# Swapping side chains on a minibinder for a putative carbohydrate-binding module

The target is the glycosyl hydrolase family 98 putative carbohydrate-binding module domain-containing protein from Micrococcaceae.

Target sequence: MSEFFQPGDYWAENRYDVADENSISGISREIRDCGSGYGGPARLELRLANNFDKLSFKAGQANQSESSRDTLVVRVVGNGNQIDIQRIPFNKVQGFDLEVADVNALEVEFYLDDEVTECGNSGTSTAVIWDVELQ

Starting binder sequence: SAEARVERGLAALERVLREHGLPPVPQSMTSEDYDERGYRFEAAGAEVAASFRSDRDGDVSFRVSLPYPTSPLDDLLSEIAAAVRAAQ

Modelled complex:
């Protein structure tokens, strides 16, 4: 384990398969609820400190997820305000291309879409995020 | 000039990396639309690439690529971005 690397709680670094993309180097987390539990939705935080104008990344559900019937919601919040939200079905790679010029603190939230399934009823979705680029 | 801005940016980037004990690995690419020069390095267990892309109009942009977002890198990336900006 590197002294400088610490995945957040519940996030695992590995190689993943998402849709037709194989051996993706990224991090994943098992998502089992619609974000209404204690602590709210799963989150990743990135402190941009107004240093970058653009952020891109990809997200999706690992092919090895317990459930293939869930829709994964990925919601991007900059400085406390929503700047994007995407609903990602199984077998889809979703790209994000975001303008973040005035963003100090960015959060990426992950939860299941309760309009599509009863949350947690059919197992978990394994959310994967990868290919981060800042400009 | 665009080349002077790239050279100053690369020097600032290399300085920060070496100050942090991160051995920079040069990398470059040339295409029809742009030239790109920078360094690849490993920090916090992740392979990071930071580079300057200059297009045919002489516009220079700074880019950082990561396999995934990771908070242990936030301070380093902020320091790099600030140093690059100051060198422009």
């Amino acid at each position: 384990m590197s002294e400088f690397f610490q995945p957040g709680d519940y996030w695992a670094e590995n190689r993943y398969d998402v849709a037709d993309e194989n051996s993706i180097s990224g991090i994943s987390r098992e998502i089992r609820d619609c974000g209404s539990g204690y602590g709210g939705p799963a989150r990743l935080e990135l402190r941009l400190a107004n240093n970058f104008d653009k952020l891109s990344f990809k997200a999706g559900q690992a092919n090895q997820s317990e459930s293939s019937r869930d829709t994964l919601v990925v919601r991007v919040v900059g400085n406390g305000n929503q700047i994007d939200i995407q609903r990602i079905p199984f077998n889809k790679v979703q790209g994000f291309d975001l303008e973040v010029a005035d963003v100090n603190a960015l959060e990426v939230e992950f939860y299941l879409d309760d309009e599509v399934t009863e949350c947690g009823n059919s197992g978990t979705s394994t959310a994967v995020i990868w290919d981060v680029e800042l400009q | 000039s665009a080349e002077a801005r790239v050279e100053r940016g690369l020097a600032a980037l290399e300085r920060v990396l070496r100050e942090h004990g991160l051995p920079p690995v040069p990398q470059s690419m040339t295409s029809e639309d742009y030239d790109e020069r920078g360094y690849r390095f490993e920090a916090a267990g992740a392979e990071v690439a930071a580079s300057f892309r200059s297009d045919r109009d002489g516009d220079v942009s700074f880019r950082v690529s990561l396999p995934y977002p990771t908070s242990p890198l936030d301070d380093l990336l902020s320091e790099i971005a600030a140093a690059v900006r100051a060198a422009q």

Every structure and binding outcome here comes from computation rather than experiment.

## Design 1: G45H, L66I, A81L

The model suggests that G45H, L66I and A81L leave affinity far below that of the starting binder, our first reference. Originally, binder Leu66 pairs backbones with target Val132, Ala81 rests against target Asn51 and Phe52, and Gly45 grazes target Phe5 and Glu13. Added bulk at 45 or 81 may crowd the interface, but the variant has no reliable pose to inspect.

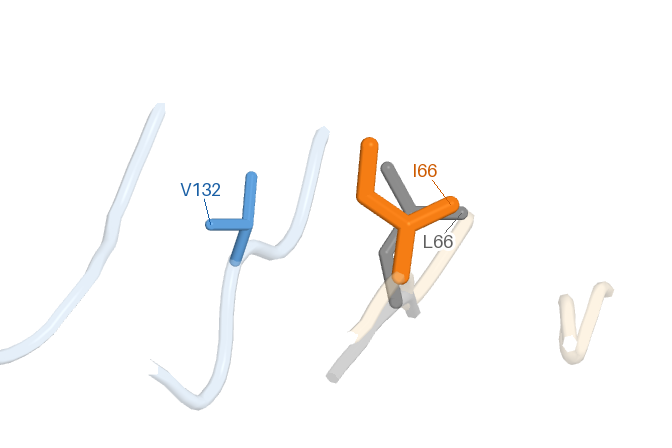
L66I beside target Val132, with the old side chain gray, the new one orange and the target blue. In every panel, a dashed line is a polar contact in that particular model; a bond that most other predictions lack is treated as absent in the text.

## Design 2: V64M, Y68V, P72F

With V64M, Y68V and P72F, the binder is expected to hold the target far less avidly than the reference. Binder Tyr68 lies against target Phe5, Gly26 and Ile27 and hydrogen-bonds to Glu13. Valine has neither its reach nor its hydroxyl, although three swaps and an uncertain pose leave the cause open. The reference stays.

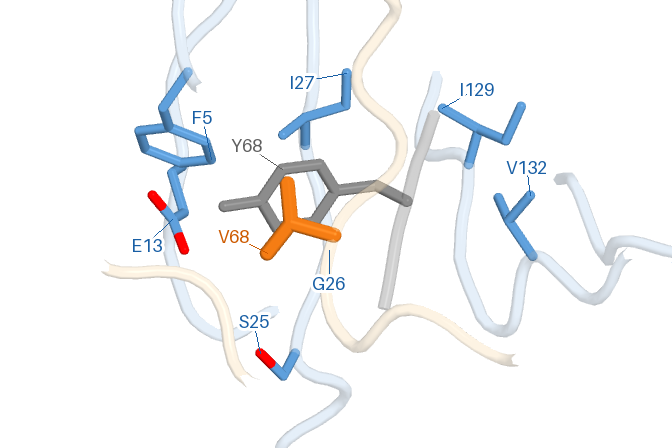
Y68V among target residues including Phe5, Glu13, Gly26 and Ile27.

## Design 3: D74S

Computationally, the binder carrying D74S binds far more favorably than the reference, and replaces it. In the binder's second helix, Asp74 forms a salt bridge with target Arg47 and a hydrogen bond to its backbone. Serine gives up the bridge but keeps the bond.

Binder Tyr68 loses target Phe5, while Ser71 gains a backbone hydrogen bond with target Glu45 and Leu77 settles against target Leu46. The smaller side chain probably lets the helix sit closer, which can be worth more than a charge pair.

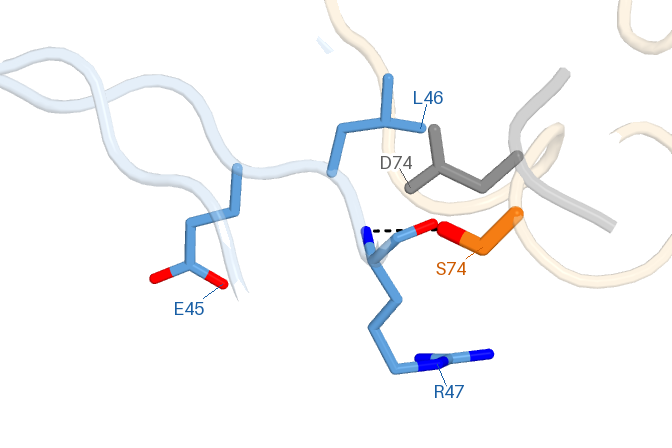
D74S beside target Glu45, Leu46 and Arg47.

## Design 4: L66E, P72F, R85E

L66E, P72F and R85E leave modelled affinity far lower, and are dropped. In the reference, binder Leu66 contacts target Val132, Pro72 contacts target Phe5, and Arg85 hydrogen-bonds to target Asn51. No dependable pose emerges for the variant. One plausible cost is Glu66, since a carboxylate gains little for shedding water against a nonpolar surface.

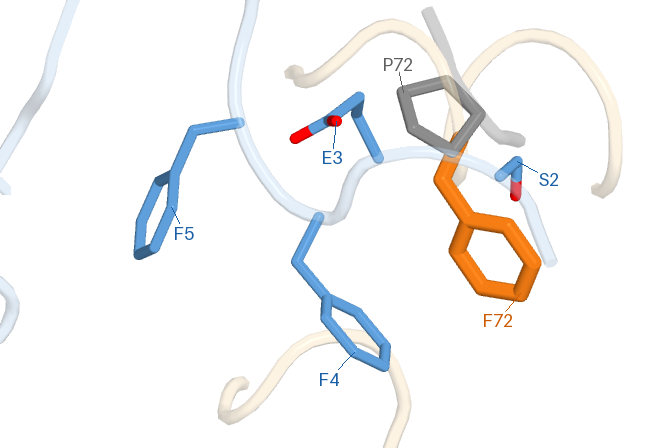
P72F near target Ser2, Glu3, Phe4 and Phe5.

## Design 5: S74V, L77N, A81Q

The binder with S74V, L77N and A81Q should, by prediction, bind far less avidly, so the reference stands. Valine removes the hydroxyl beside target Arg47, asparagine puts a polar group where leucine meets target Leu46 and Phe52, and glutamine needs more room than alanine near target Asn51. Any of these could unseat the helix, but the model cannot place this variant reliably.

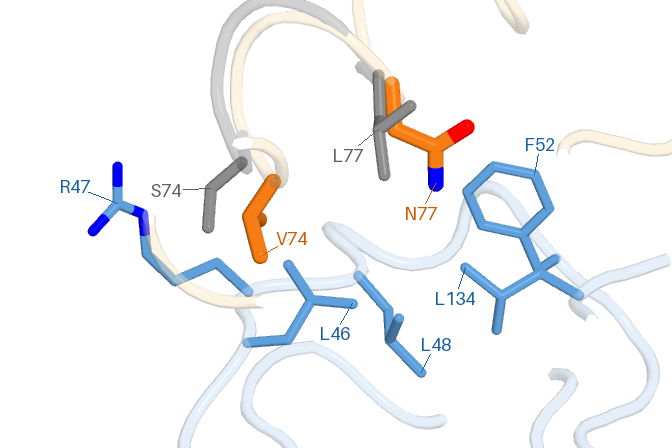
S74V and L77N laid onto the earlier design's pose, near target Leu46, Arg47 and Phe52.

## Design 6: M29E, S71E, A82R

In the computation, M29E, S71E and A82R give more favorable binding, and all three enter the reference. Binder Glu71 keeps serine's backbone bond with target Glu45 and adds a salt bridge to target Arg47. Binder Glu29 makes no lasting contact and Arg82 only brushes target Asn51, so the bridge is the likeliest contributor, though it is not tested alone. Elsewhere, binder Leu66 gains target Leu134, while hydrogen bonds to target Glu133 and Gln135 disappear.

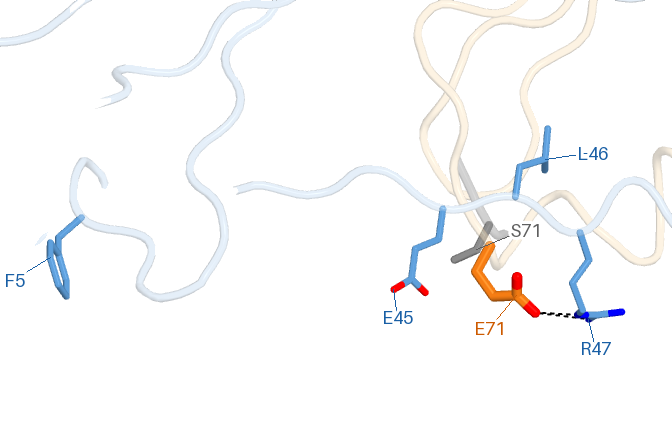
S71E with target Phe5, Glu45, Leu46 and Arg47.

## Design 7: R63N, P67D, S78H

The model suggests that R63N, P67D and S78H lower affinity sharply, and none is kept. Asparagine cannot reproduce binder Arg63's salt bridge with target Glu133, and histidine may not fit where Ser78 hydrogen-bonds to target Asn51. Losing proline could also loosen the binder's loop. Without a trustworthy pose, these remain possibilities.

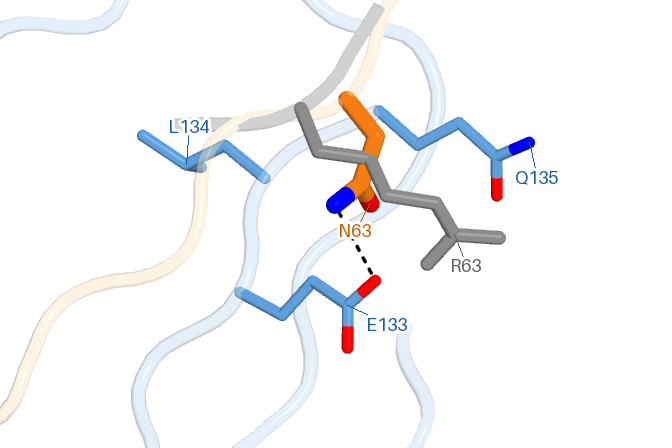
R63N beside target Glu133, Leu134 and Gln135.

## Design 8: S54R, S65R, R85K

With S54R, S65R and R85K, the binder is expected to bind more avidly, and it becomes the reference. On the binder's fourth strand, Ser65 hardly reaches target Glu133, whereas arginine lies against it and forms a salt bridge alongside Arg63's. This probably helps, though the swaps are not separated. Binder Lys85 preserves the hydrogen bond to target Asn51's backbone, and Arg54 finds no steady partner on the target.

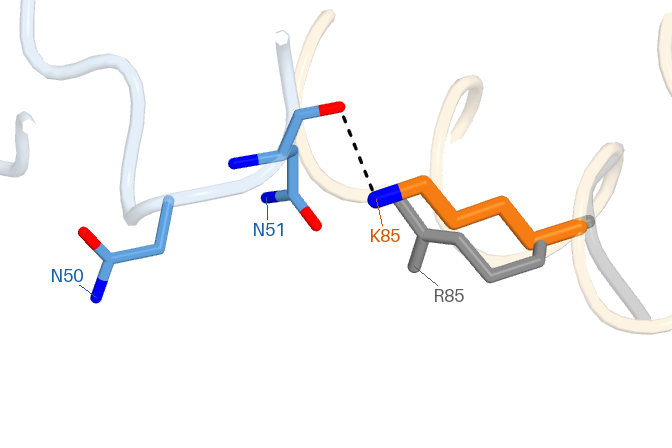
R85K beside target Asn50 and Asn51.

## Design 9: R63E

Computed binding with R63E is far less favorable, so arginine stays. Binder Glu63 still touches target Gln135, but it brings a negative charge close to target Glu133, and binder Arg65 loses its bridge to that residue too. A single charge reversal thus removes both attractions and probably adds repulsion.

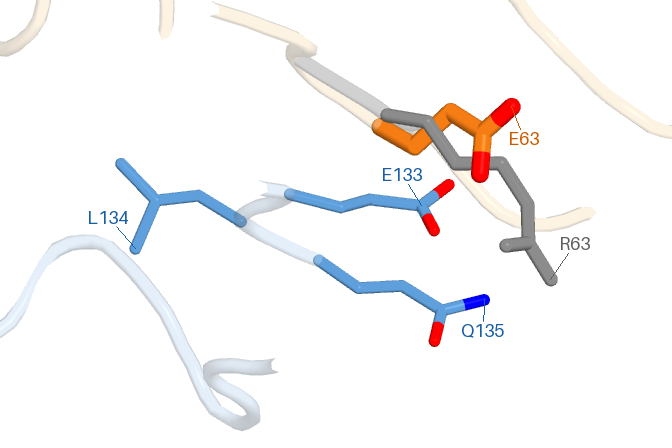
R63E with target Glu133, Leu134 and Gln135.

## Design 10: L66I

The model suggests that L66I leaves affinity about where it was, and the reference keeps leucine. Isoleucine retains the backbone bond and side-chain contact with target Val132, though not the contact with target Leu134. Either hydrophobic shape seems acceptable, which points to G45H, A81L or the combination as the trouble in design 1.

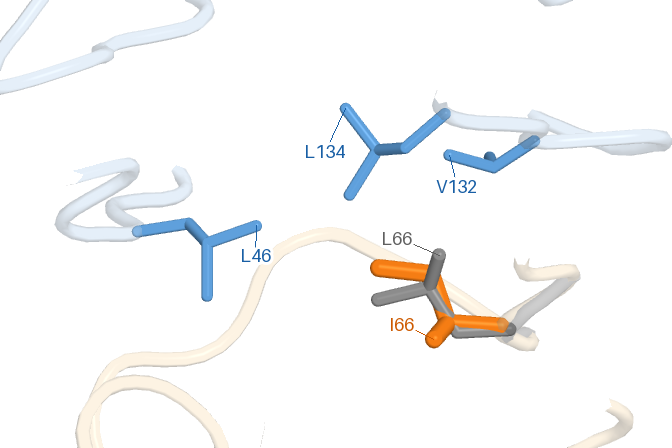
L66I among target Leu46, Val132 and Leu134.

## Design 11: R65A, E71S, S74D

The binder with R65A, E71S and S74D is predicted to bind far less avidly, and is set aside. Ala65 loses the salt bridge to target Glu133, and Ser71 loses the one to target Arg47. With aspartate back at 74, binder Leu77 leaves target Leu46 and the backbone bonds to target Glu45 vanish. This fits the idea that Ser74 helps seat the helix.

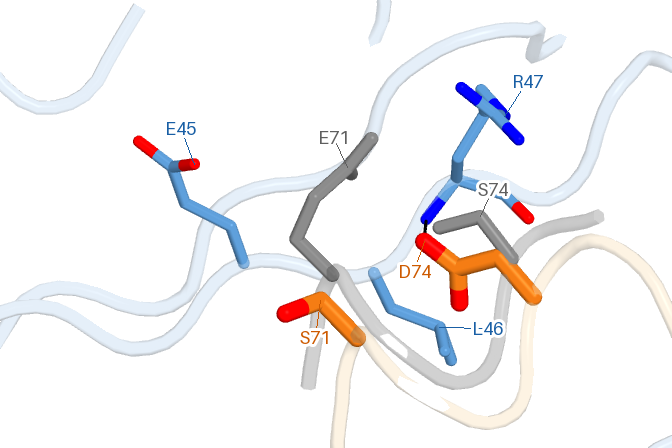
E71S and S74D beside target Glu45, Leu46 and Arg47.

## Design 12: E71D

Computationally, the binder carrying E71D binds comparably to the reference, which keeps glutamate. Aspartate is one methylene shorter, yet preserves both the backbone bond with target Glu45 and the salt bridge with target Arg47. Charge appears to matter more than length here.

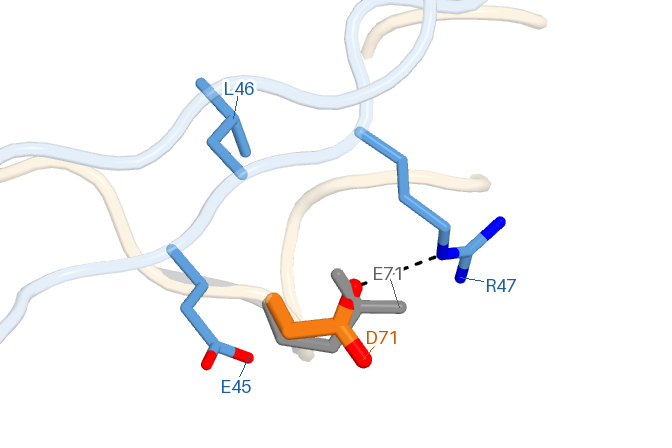
E71D beside target Glu45, Leu46 and Arg47.

## Design 13: A46E, L66D, E71D

A46E, L66D and E71D leave predicted affinity far lower, and the reference holds. Binder Glu46 approaches the like charge of target Glu13. Binder Asp66 keeps its backbone bond but loses leucine's packing against target Val132 and Leu134. The pose shifts, and binder Asp71 makes no salt bridge. Since E71D alone is tolerated, the other two acids are the likelier causes.

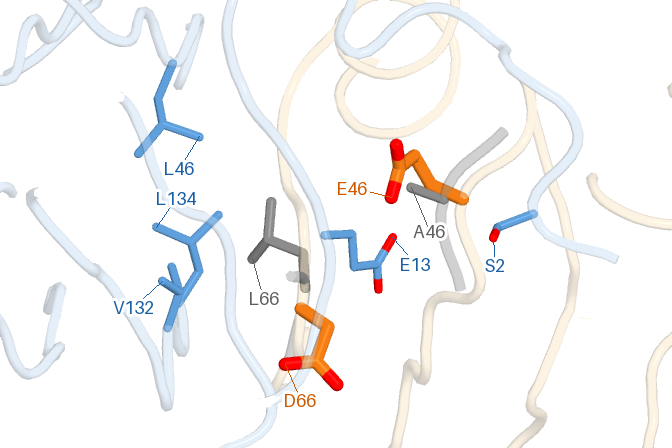
L66D and A46E with target residues including Glu13, Val132 and Leu134.

## Design 14: E42F, T70A, K85I

With E42F, T70A and K85I, the binder is expected to bind less avidly, so these swaps are left behind. Ile85 lacks lysine's amine and loses the hydrogen bond to target Asn51. Binder Ala70 loses threonine's backbone bond with target Glu45, perhaps because the side chain helps shape the loop. Either loss could matter, while binder Phe42 has no stable target contact.

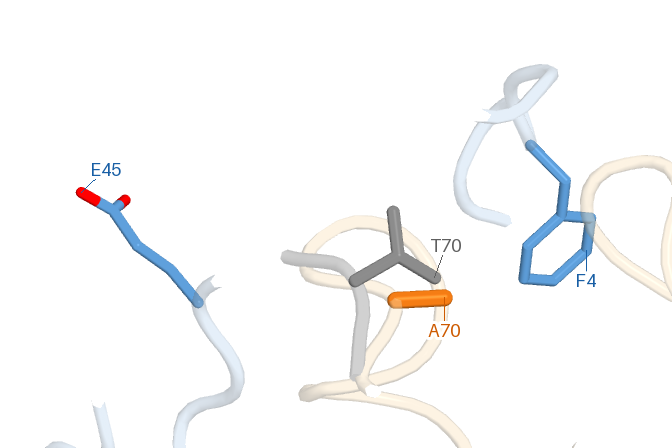
T70A near target Phe4 and Glu45.

## Design 15: R65E, L66V, D75P

Computed binding with R65E, L66V and D75P is far less favorable, and the reference is unchanged. Binder Glu65 trades a salt bridge with target Glu133 for a like-charge encounter with target Asp131. Proline removes binder Asp75's bridge to target Arg47 and may distort the helix. Binder Val66 still holds target Val132, so it seems the mildest change.

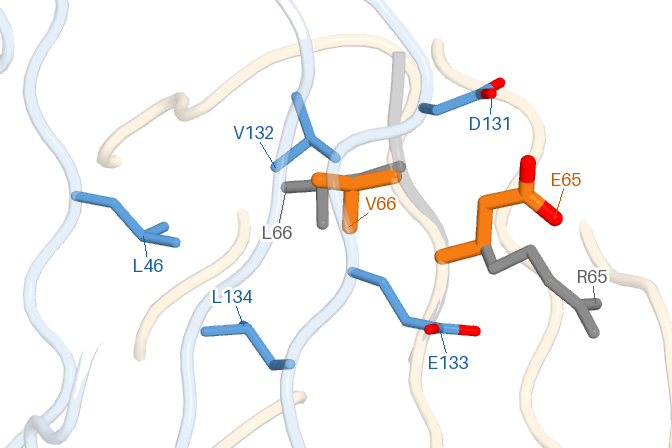
L66V and R65E with target residues including Asp131, Val132, Glu133 and Leu134.

## Design 16: R63Q, R65K, R82S

The model suggests that R63Q, R65K and R82S leave affinity lower than the reference's, and they are not adopted. Binder Gln63 gains a hydrogen bond to target Gln135, but neither it nor Lys65 forms a salt bridge with target Glu133. Those missing bridges probably explain the decline, since binder position 82 only skims the target with either residue.

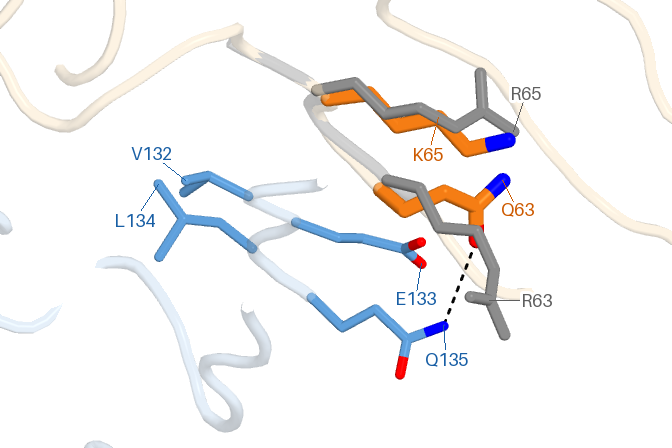
R63Q and R65K beside target Val132, Glu133, Leu134 and Gln135.

## What this target wants from a binder

Design 8 is the best overall, with predicted binding far stronger than the starting binder's. It carries M29E, S54R, S65R, S71E, D74S, A82R and R85K.

Final binder sequence: SAEARVERGLAALERVLREHGLPPVPQSETSEDYDERGYRFEAAGAEVAASFRRDRDGDVSFRVRLPYPTEPLSDLLSEIARAVKAAQ

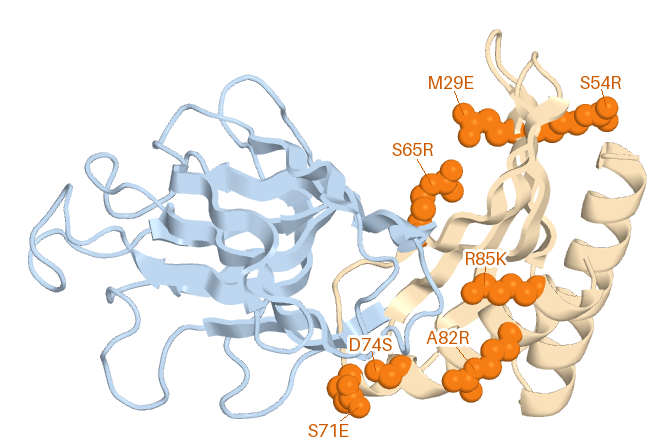
The final complex, with the target pale blue, the binder pale orange and side chains that differ from the start as orange spheres.

The predictions favor a binder strand whose positions 64 and 66 pair backbones with target Leu134 and Val132. They prefer arginines at 63 and 65 facing target Glu133, and leucine or isoleucine at 66. In the following loop, Tyr68 and Pro69 cover nonpolar target residues, and Thr70 bonds to the backbone of target Glu45.

Along the binder's helix, they favor acids at 71 and 75 for target Arg47, with a small serine at 74. Leu77 and Ala81 supply nonpolar contact with target Phe52, while Ser78 and a lysine or arginine at 85 hydrogen-bond to target Asn51.

The clearest things to avoid are glutamate at binder position 63 and aspartate at 74, each compared in isolation. Combined swaps also argue, less directly, against acids at 46, 65 or 66, proline at 75, a polar residue at 77 and extra bulk at 81.